Substitutions in a nanobody against a pyruvate:ferredoxin oxidoreductase core domain protein

The starting design was a 121-residue nanobody (VHH) that had no reliably modelled position on its target, a pyruvate:ferredoxin oxidoreductase core domain-containing protein from Chloroflexota. All structures and binding effects were computed from models of the interface, and none was measured.

Target sequence, possibly one domain of the protein: MGIIASGSADPAVQEARDLLAKQGIKTDYLRIRSLPFDTEVEDFLKKHEQLVVLDINRDGQLNQLLTMTYPVYSEKTTSLAHLDGLPLNAKWVETHILSLVEVK

Starting nanobody: QVQLVESGGGLVQAGGSLRLSCAASGYTSSINVVGWFRQAPGKEREGVAAMFWDGDGPLYADSVKGRFTISRDKGKNTVYLQMDSLKPEDTATYYCAAARRTSSGATEIHWGQGTQVTVSS

The predicted pose of the binder on its target:
């Protein structure tokens, strides 16, 4: 499973990845620091069968930008949008990724 | 339908400036993201700048950071790309694209027809 997020989500994602690894769930992580418009981003999208894009906004705006840029990978991409107005934390990220793994 | 029309392209000398406009019309409610993309002959389309309606600040490609500024006029449904300190490698067809959320929650992507920017040395 590949995780894509922006810089403000990074601390929560890194801690969540540690928690998931303790449960035997391996993840790769791409942190977006600037515009995601290079071959590194496309290579990450291509090599994973399941992708999660983490957004800290209601509409999943990073996912929308990635879909705009690389539409061919949108079918394997799931948008996780943190909607509750509270600071993002690792437990929220872990819980939602676990639900995706269990559902298939 | 959403329609996007780019304008403001043209021929400019290196070091010069241009301001591109992307005017949105039709069913423009729920536009959440606008991006500027460019494609030079023989190259793949690449992202240049993107703006979120209600989110973090804009994103830029490293090659244009500090030279290009994306902005919007909320009252006119228009997004701008101010391009300063232009270089010959900025020569391309520039496209705007907009993403909106449908009532079902799906993402719709709309593209303009493009405007040519040519930077001579």
């Amino acid at each position: 499973m590949g995780i894509i997020a922006s810089g403000s989500a990074d601390p929560a994602v890194q801690e969540a990845r540690d928690l998931l690894a303790k449960q035997g769930i391996k993840t790769d992580y791409l942190r977006i620091r600037s515009l995601p418009f290079d071959t590194e981003v496309e290579d990450f999208l291509k090599k994973h069968e399941q992708l999660v894009v983490l957004d800290i906004n209601r509409d999943g705006q990073l996912n929308q930008l990635l879909t705009m840029t690389y539409p061919v990978y949108s079918e394997k991409t799931t948008s996780l949008a943190h909607l509750d107005g509270l600071p993002l934390n690792a437990k929220w990220v872990e819980t939602h990724i676990l639900s995706l793994v269990e559902v298939k | 339908q959403v329609q996007l029309v780019e304008s403001g392209g043209g021929l400019v000398q290196a070091g010069g400036s241009l301001r591109l406009s992307c005017a949105a019309s039709g069913y423009t409610s729920s536009i959440n993201v606008v991006g500027w993309f460019r494609q030079a002959p023989g190259k793949e389309r690449e992202g240049v700048a993107a703006m979120f309606w209600d989110g973090d600040g804009p994103l830029y490609a490293d090659s244009v950071k500090g030279r290009f500024t994306i902005s919007r006029d909320k009252g006119k449904n228009t997004v701008y790309l101010q391009m300063d300190s232009l270089k010959p490698e900025d020569t391309a067809t520039y496209y705007c694209a907009a993403a909106r959320r449908t009532s079902s929650g799906a993402t719709e992507i709309h593209w303009g027809q493009g405007t040519q920017v040519t930077v001579s040395s």

Residues were numbered sequentially along each chain, without an antibody numbering scheme. All substitutions were in the binder, and each round began from the best design so far.

Round 1. Ala99Phe/Arg101Lys added an aromatic ring to CDR3 and exchanged one basic side chain for another. Neither original residue had a defined contact. The predicted effect on binding was detrimental. The variant could not be placed reliably either, so no contact explained the decline, and the starting design was kept.

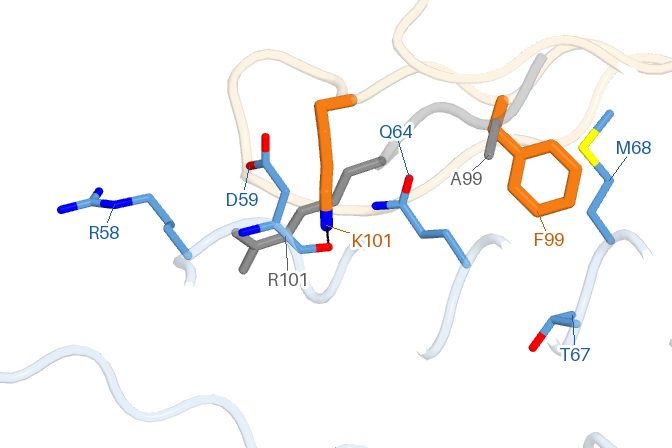
Ala99Phe/Arg101Lys with target Arg58, Asp59, Gln64, Thr67 and Met68; in the close-ups, old side chains are gray, new ones orange and target residues blue. Only one of the repeated predictions is pictured each time, with dashes for its possible hydrogen bonds; the text follows the consensus of the predictions, so the two can differ.

Round 2. Asn32Ile/Val33Lys reversed the polar and hydrophobic character of two CDR1 neighbors, neither with a known partner. With this pair present, the binder's hold on the target was expected to loosen. Its placement stayed uncertain, and the pair was dropped.

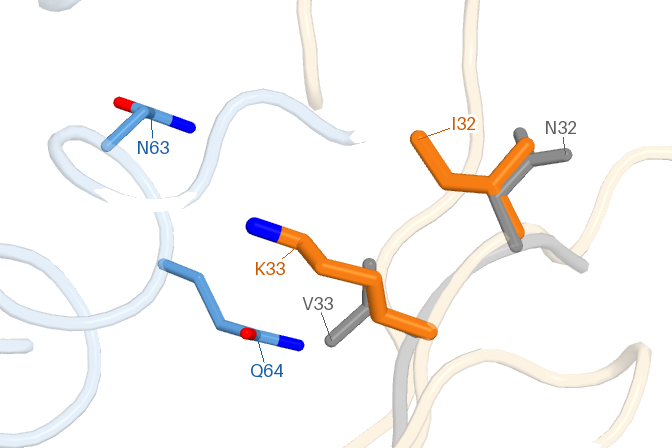
Asn32Ile/Val33Lys with target Asn63 and Gln64, the old binder laid onto the new pose.

Round 3. Asn32Met/Gly55Asp/Ile109Asn put a flexible hydrophobic residue in CDR1, an acid in CDR2 and an amide in CDR3, all at positions without assigned contacts. Relative to the starting design, it weakened the predicted association. No dependable binding mode emerged to show why, and the set was not kept.

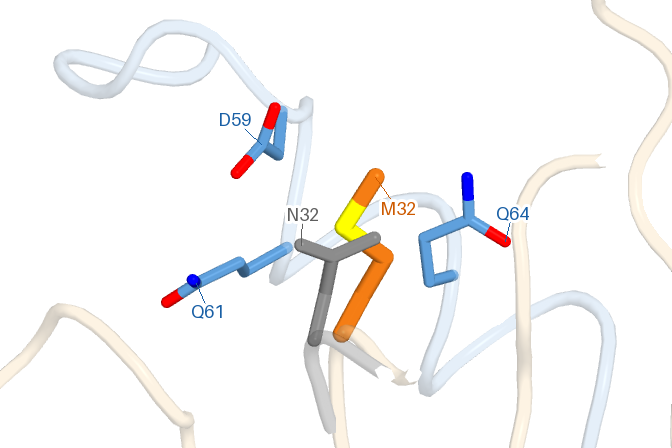
Asn32Met with target Asp59, Gln61 and Gln64.

Round 4. Val33Tyr/Ala50Gln/Asp54Asn/Arg100His enlarged two small side chains and replaced a charged residue in each of CDR2 and CDR3. The original contacts were undefined. The computed binding outlook was negative. The variant also lacked a settled orientation and was discarded.

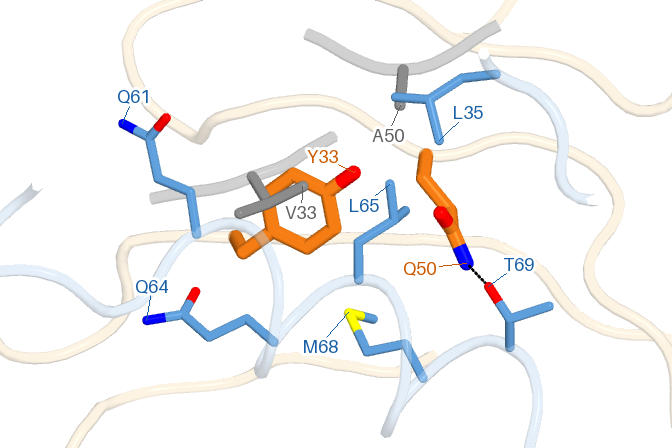
Val33Tyr and Ala50Gln with target Leu35, Gln61, Gln64, Leu65, Met68 and Thr69.

Round 5. Ala50Thr/Leu59Ile/Ala98Val introduced β-branched side chains at two CDR2 positions and one in CDR3, none with an established partner. In predicted binding, the comparison with the starting design was roughly a tie. These modest changes of shape left the interface unresolved and were not adopted.

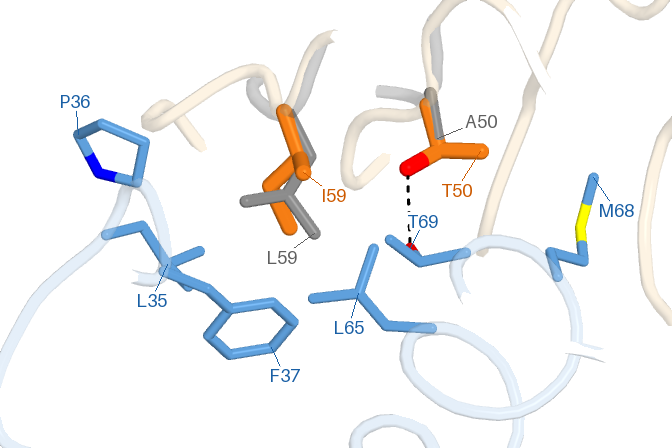
Ala50Thr and Leu59Ile with target Leu35, Pro36, Phe37, Leu65, Met68 and Thr69, the old binder laid onto the new pose.

Round 6. Val33Asp/Arg100Gln/Arg101Ile/Thr107Arg made a CDR1 position acidic and redistributed the positive charge of CDR3. No contacts could be assigned to the old residues. The modelled effect on binding was unfavorable. The new charges had no identifiable partners, and the starting design remained in place.

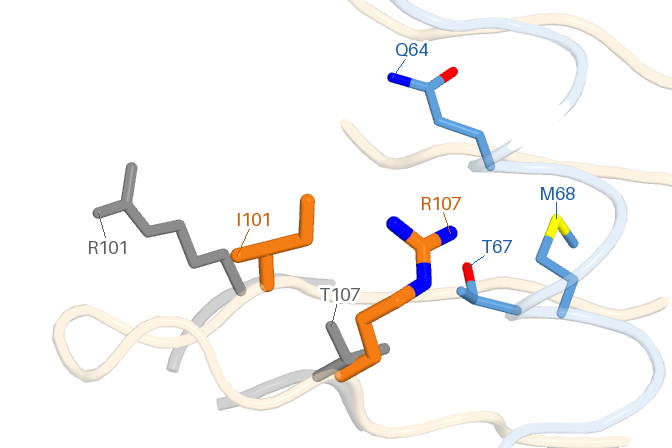
Arg101Ile and Thr107Arg with target Gln64, Thr67 and Met68, the old binder laid onto the new pose.

Round 7. Ala99Ile/Arg101Lys returned to the CDR3 positions of round 1, still without defined contacts, with an aliphatic residue at 99. The binder's hold was predicted to loosen, and the pair was dropped. Placement was again unreliable. Both rounds enlarged Ala99 and replaced Arg101 with lysine, so either change could have been responsible.

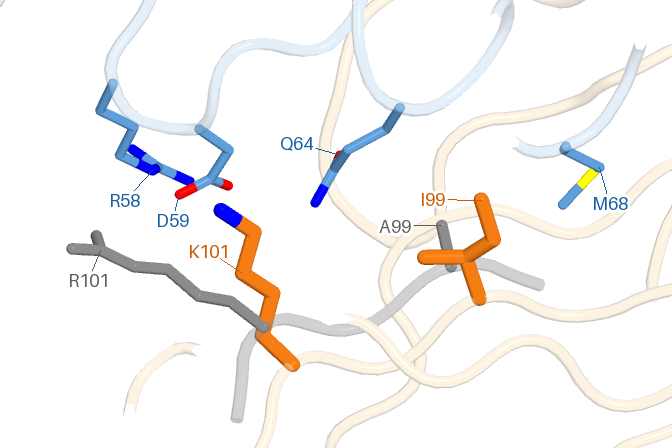
Ala99Ile/Arg101Lys with target Arg58, Asp59, Gln64 and Met68.

Round 8. Gly35Tyr/Asp56Arg/Leu59Met placed a large ring in CDR1, reversed a CDR2 charge and exchanged a nearby hydrophobic residue. What the original residues touched was unknown. The modelled association was weaker than that of the starting design. The variant found no convincing position on the target and was set aside.

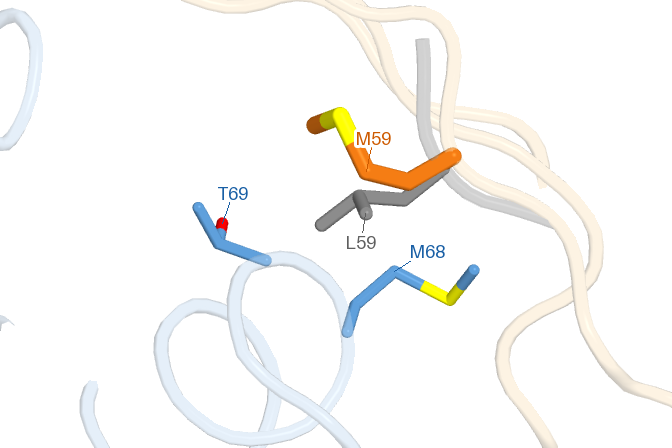
Leu59Met with target Met68 and Thr69, the old binder laid onto the new pose.

Round 9. Val33Ile/Gly35Asp/Ala98Leu/Ile109Leu added an acid to CDR1 and altered three aliphatic side chains in CDR1 and CDR3, all at positions without known partners. The predicted outlook for binding was negative. With no trustworthy interface, the cause could not be traced, and the starting design was retained.

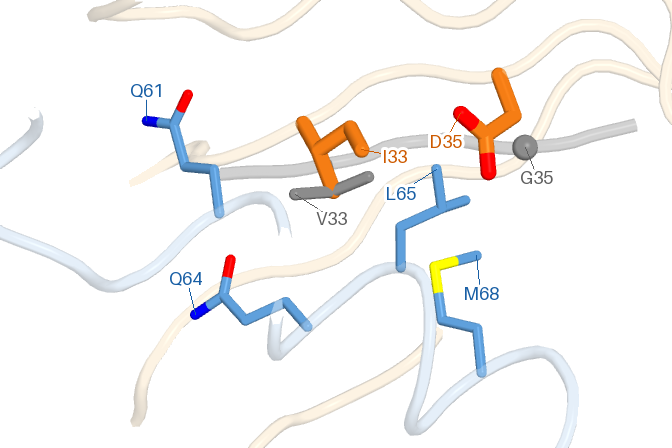
Val33Ile and Gly35Asp with target Gln61, Gln64, Leu65 and Met68.

Round 10. Ala50Phe/Asp54Arg/Thr107Gln/Ile109Asn added an aromatic ring and reversed a charge in CDR2, and placed two amides in CDR3. The old residues had no defined contacts. Predicted binding favored the variant by a wide margin, and it became the best design so far.

The binder now adopted a defined position. Its Phe50 packed against target Leu35, in a loop, and Leu65, in a helix. Its Arg54 formed a salt bridge with target Asp59 and a backbone hydrogen bond with Gln61, and lay against target Arg58 despite their like charges. Binder Gln107 hydrogen-bonded to the backbone of target Gln64 and rested on Gln64 and Thr67, while binder Asn109 bonded to the Thr67 backbone and packed on Met68. A ring covering exposed leucines, supported by directional polar contacts, plausibly fixed the orientation. No substitution could be credited alone, and Ile109Asn had also been part of the unfavorable round 3.

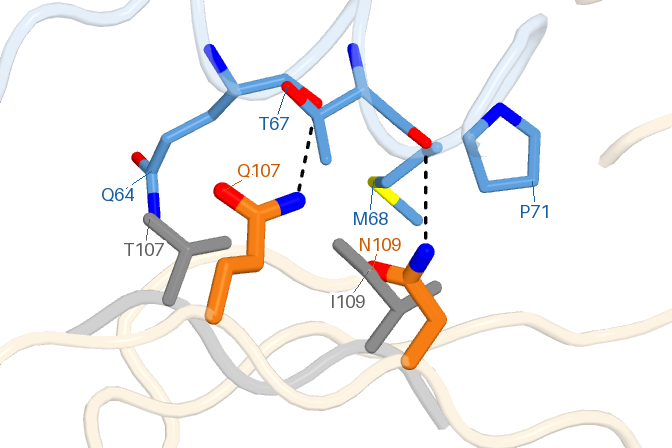
Thr107Gln and Ile109Asn with target Gln64, Thr67, Met68 and Pro71.

Round 11. Gly55Ser/Gln107Tyr replaced a CDR2 glycine that grazed target Gln61 and the CDR3 glutamine that bonded to the Gln64 backbone and lay on Gln64 and Thr67. The predicted effect on binding was strongly detrimental, and the pair was dropped. Ser55 gained a hydrogen bond to target Gln61. Tyr107 still packed on Gln64 but left Thr67 and bonded to the target's Asp59 backbone instead. The hydrogen bonds from binder Arg54 to target Gln61 and from binder Arg101 to the Asp59 backbone disappeared. The rigid ring may have fitted the helix less well than glutamine, although the serine's contribution could not be separated.

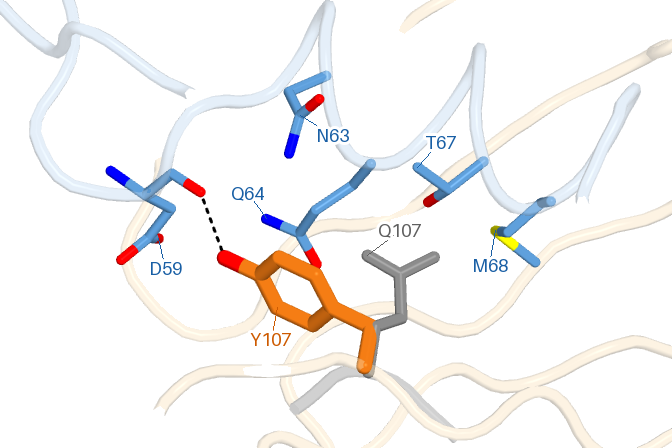
Gln107Tyr with target Asp59, Asn63, Gln64, Thr67 and Met68.

Round 12. Asn32Met/Gly55Asp/Leu59Glu changed a CDR1 asparagine that hydrogen-bonded to target Gln64 and two CDR2 residues at the fringe: Gly55 brushed target Gln61, and Leu59 brushed target Leu35 and Leu65. With these substitutions the hold was expected to tighten, and all three were carried forward.

Met32 packed against target Gln64, Asp55 sat near the like-charged target Asp59, and Glu59 only skimmed Leu35. Binder Ala61 lost its packing on Leu35. The Arg54 and Arg101 hydrogen bonds lost in round 11 were lost here too, so they were apparently dispensable. Methionine packing may have helped, but the contacts did not clearly explain the gain. Asn32Met and Gly55Asp had both appeared in round 3, which suggested that their value depended on the rest of the binder.

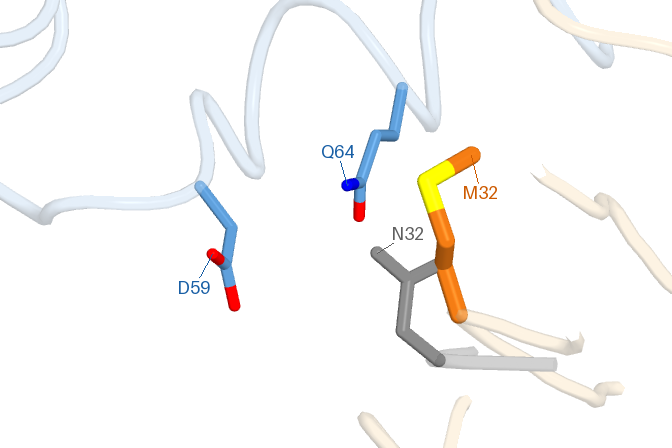
Asn32Met with target Asp59 and Gln64.

Round 13. Asp56Gly/Pro58Ala removed a charge and a backbone constraint from CDR2, at positions with no persistent target contact. Relative to the best design so far, it strengthened the predicted association and was retained. Neither new residue made steady contact, so the effect was presumably indirect. A more flexible, less acidic loop may have settled more easily, and in this design binder Asp55 hydrogen-bonded to target Gln61.

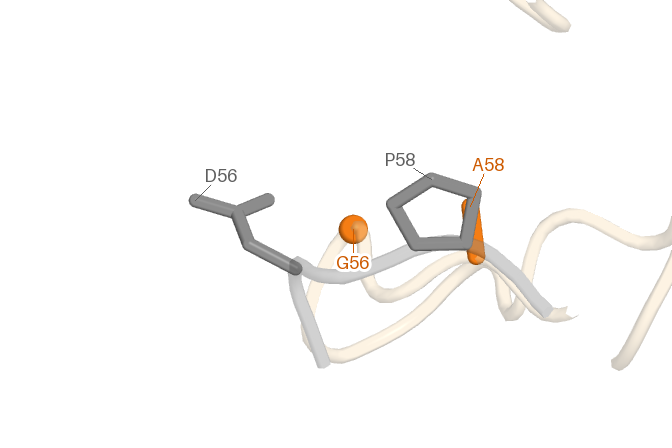
Asp56Gly/Pro58Ala, with no target residue close enough to be drawn.

Round 14. Val33Leu/Phe52Ile altered the CDR1 valine that packed on target Met68 and the CDR2 ring that lay against target Gln61 and Leu65. The computed binding outlook was sharply negative. The variant could no longer be positioned reliably and was discarded. Both replacements were hydrophobic, which suggested that shape mattered at one or both sites: leucine is longer than valine, and isoleucine lacks a flat aromatic face.

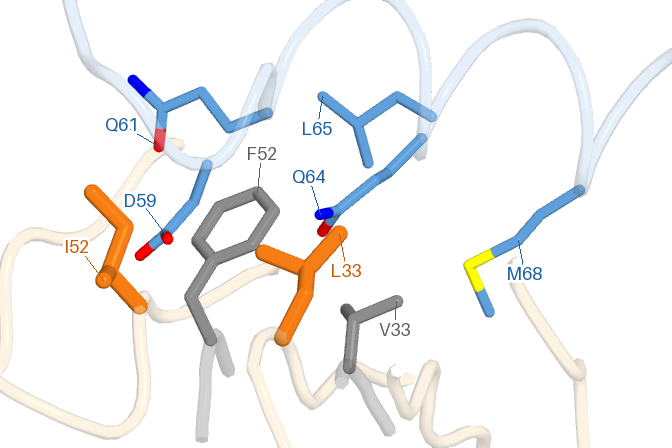
Val33Leu/Phe52Ile with target Asp59, Gln61, Gln64, Leu65 and Met68.

Round 15. Asp55Ala/Glu59Leu/Ala97Met/Gln107Asp changed two residues in each of CDR2 and CDR3. Binder Asp55 had bonded to target Gln61, and Gln107 had bonded to the Gln64 backbone and packed on Thr67. Binder Glu59 and Ala97 had only grazed Leu35 and Met68, respectively. The predicted advantage lay heavily with the best design so far, which was kept. The variant had no well-defined binding mode. Alanine has no side-chain hydrogen bond to offer, and aspartate is shorter than glutamine and cannot donate to a backbone carbonyl, so lost polar anchors were one plausible cause.

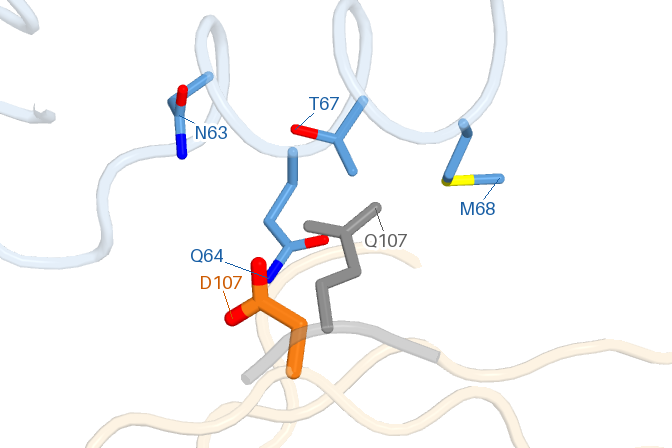
Gln107Asp with target Asn63, Gln64, Thr67 and Met68.

Round 16. Gln107Ser/Asn109Ser shortened both CDR3 amides, which had bonded to the target backbone at Gln64 and Thr67 and packed on Thr67 and Met68, respectively. The modelled effect on binding was highly unfavorable, and the pair was not kept. Ser107 made only glancing contact with Thr67, and Ser109 bonded to the Met68 backbone without the former packing. Binder Glu44 also moved away from the like-charged target Glu42, which evidently did not compensate. The serines were probably too short to supply both hydrogen bonds and packing along the helix.

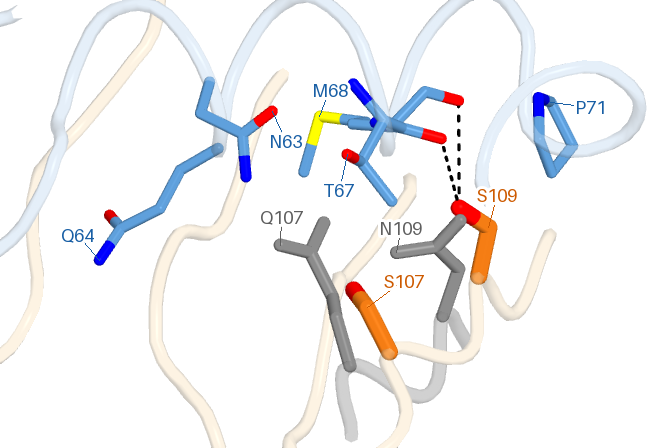
Gln107Ser/Asn109Ser with target Asn63, Gln64, Thr67, Met68 and Pro71.

Round 17. Val33Ile/Phe50Tyr/Asp55Leu/Asn109Ser touched all three CDRs. Binder Val33, Phe50 and Asn109 had all packed on target Met68, with Phe50 also covering Leu35 and Leu65 and Asn109 bonding to the Thr67 backbone. Binder Asp55 had bonded to Gln61. With these substitutions the hold was predicted to loosen greatly, and they were dropped. No reliable placement remained. Added bulk beside Met68, a hydroxyl in a hydrophobic patch or altered hydrogen bonding could each have contributed.

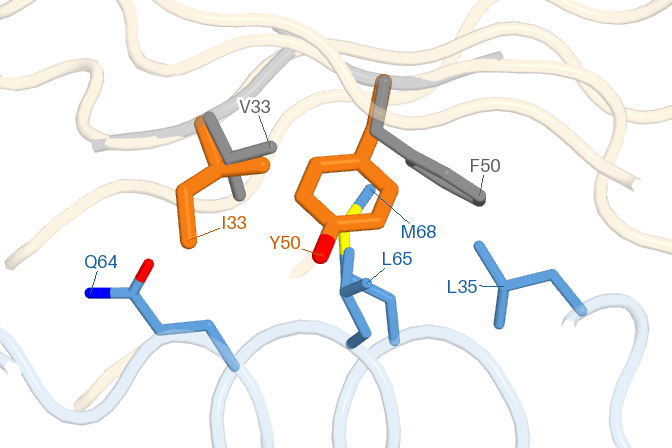
Val33Ile and Phe50Tyr with target Leu35, Gln64, Leu65 and Met68, the variant laid onto the earlier design's pose.

Round 18. Phe50Leu/Phe52Tyr/Asp55Glu/Asn109Arg changed both CDR2 phenylalanines, which together covered target Leu35, Gln61, Leu65 and Met68. It also lengthened the side chains that bonded to target Gln61 and the Thr67 backbone. Relative to the best design so far, it greatly weakened the predicted association and was not retained. The variant's orientation was unresolved. As in rounds 14 and 17, replacing a CDR2 phenylalanine accompanied a steep decline, consistent with a close fit around target Leu65, though neither ring was ever changed alone.

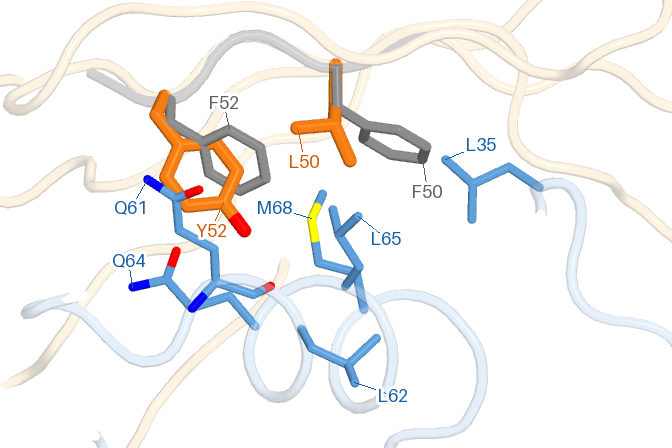
Phe50Leu and Phe52Tyr with target Leu35, Gln61, Leu62, Gln64, Leu65 and Met68, the variant laid onto the earlier design's pose.

The best design overall came from round 13 and combined the substitutions of rounds 10, 12 and 13. Its predicted binding was far better than that of the starting design, and its interface was modelled with moderate confidence.

Final nanobody: QVQLVESGGGLVQAGGSLRLSCAASGYTSSIMVVGWFRQAPGKEREGVAFMFWRDGGAEYADSVKGRFTISRDKGKNTVYLQMDSLKPEDTATYYCAAARRTSSGAQENHWGQGTQVTVSS

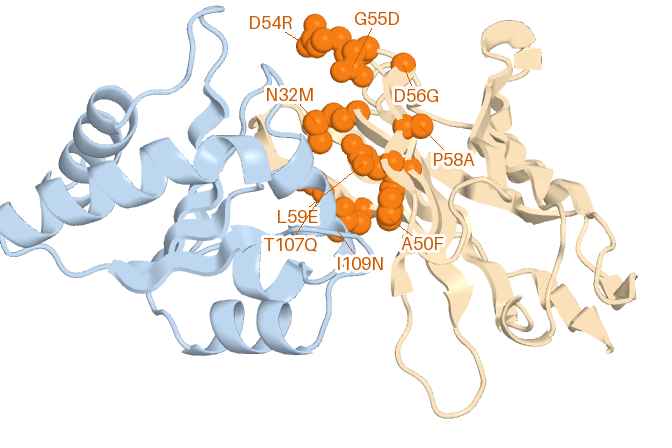
The whole final complex, with the target pale blue, the binder pale orange and side chains that differ from the start as orange spheres.

The predictions favored a binder that covered the hydrophobic patch of target Leu35, Leu65 and Met68 with closely fitted nonpolar side chains. Binder Phe50 spanned all three, Phe52 lay on Gln61 and Leu65, and Val33 and Ala99 met Met68. The framework extended this surface: binder Phe37 packed on target Met68 and Thr69, Glu46 packed on Pro36, and Asp62 formed a backbone-to-backbone hydrogen bond with Leu35.

Around the patch, the models favored amides at binder positions 107 and 109, long enough to bond to the target's helical backbone at Gln64 and Thr67 while packing against it. They also favored a set comprising Arg54 paired with target Asp59, Asp55 bonded to Gln61 and Met32 against Gln64, with small residues at binder positions 56 and 58. Like charges near target Arg58 and Glu42 were tolerated.

On this side of the target, the predictions argued against replacing either CDR2 phenylalanine, enlarging Val33, or exchanging the CDR3 amides for shorter, charged or aromatic residues. Because every round combined substitutions, these preferences were better supported for groups of residues than for any single position.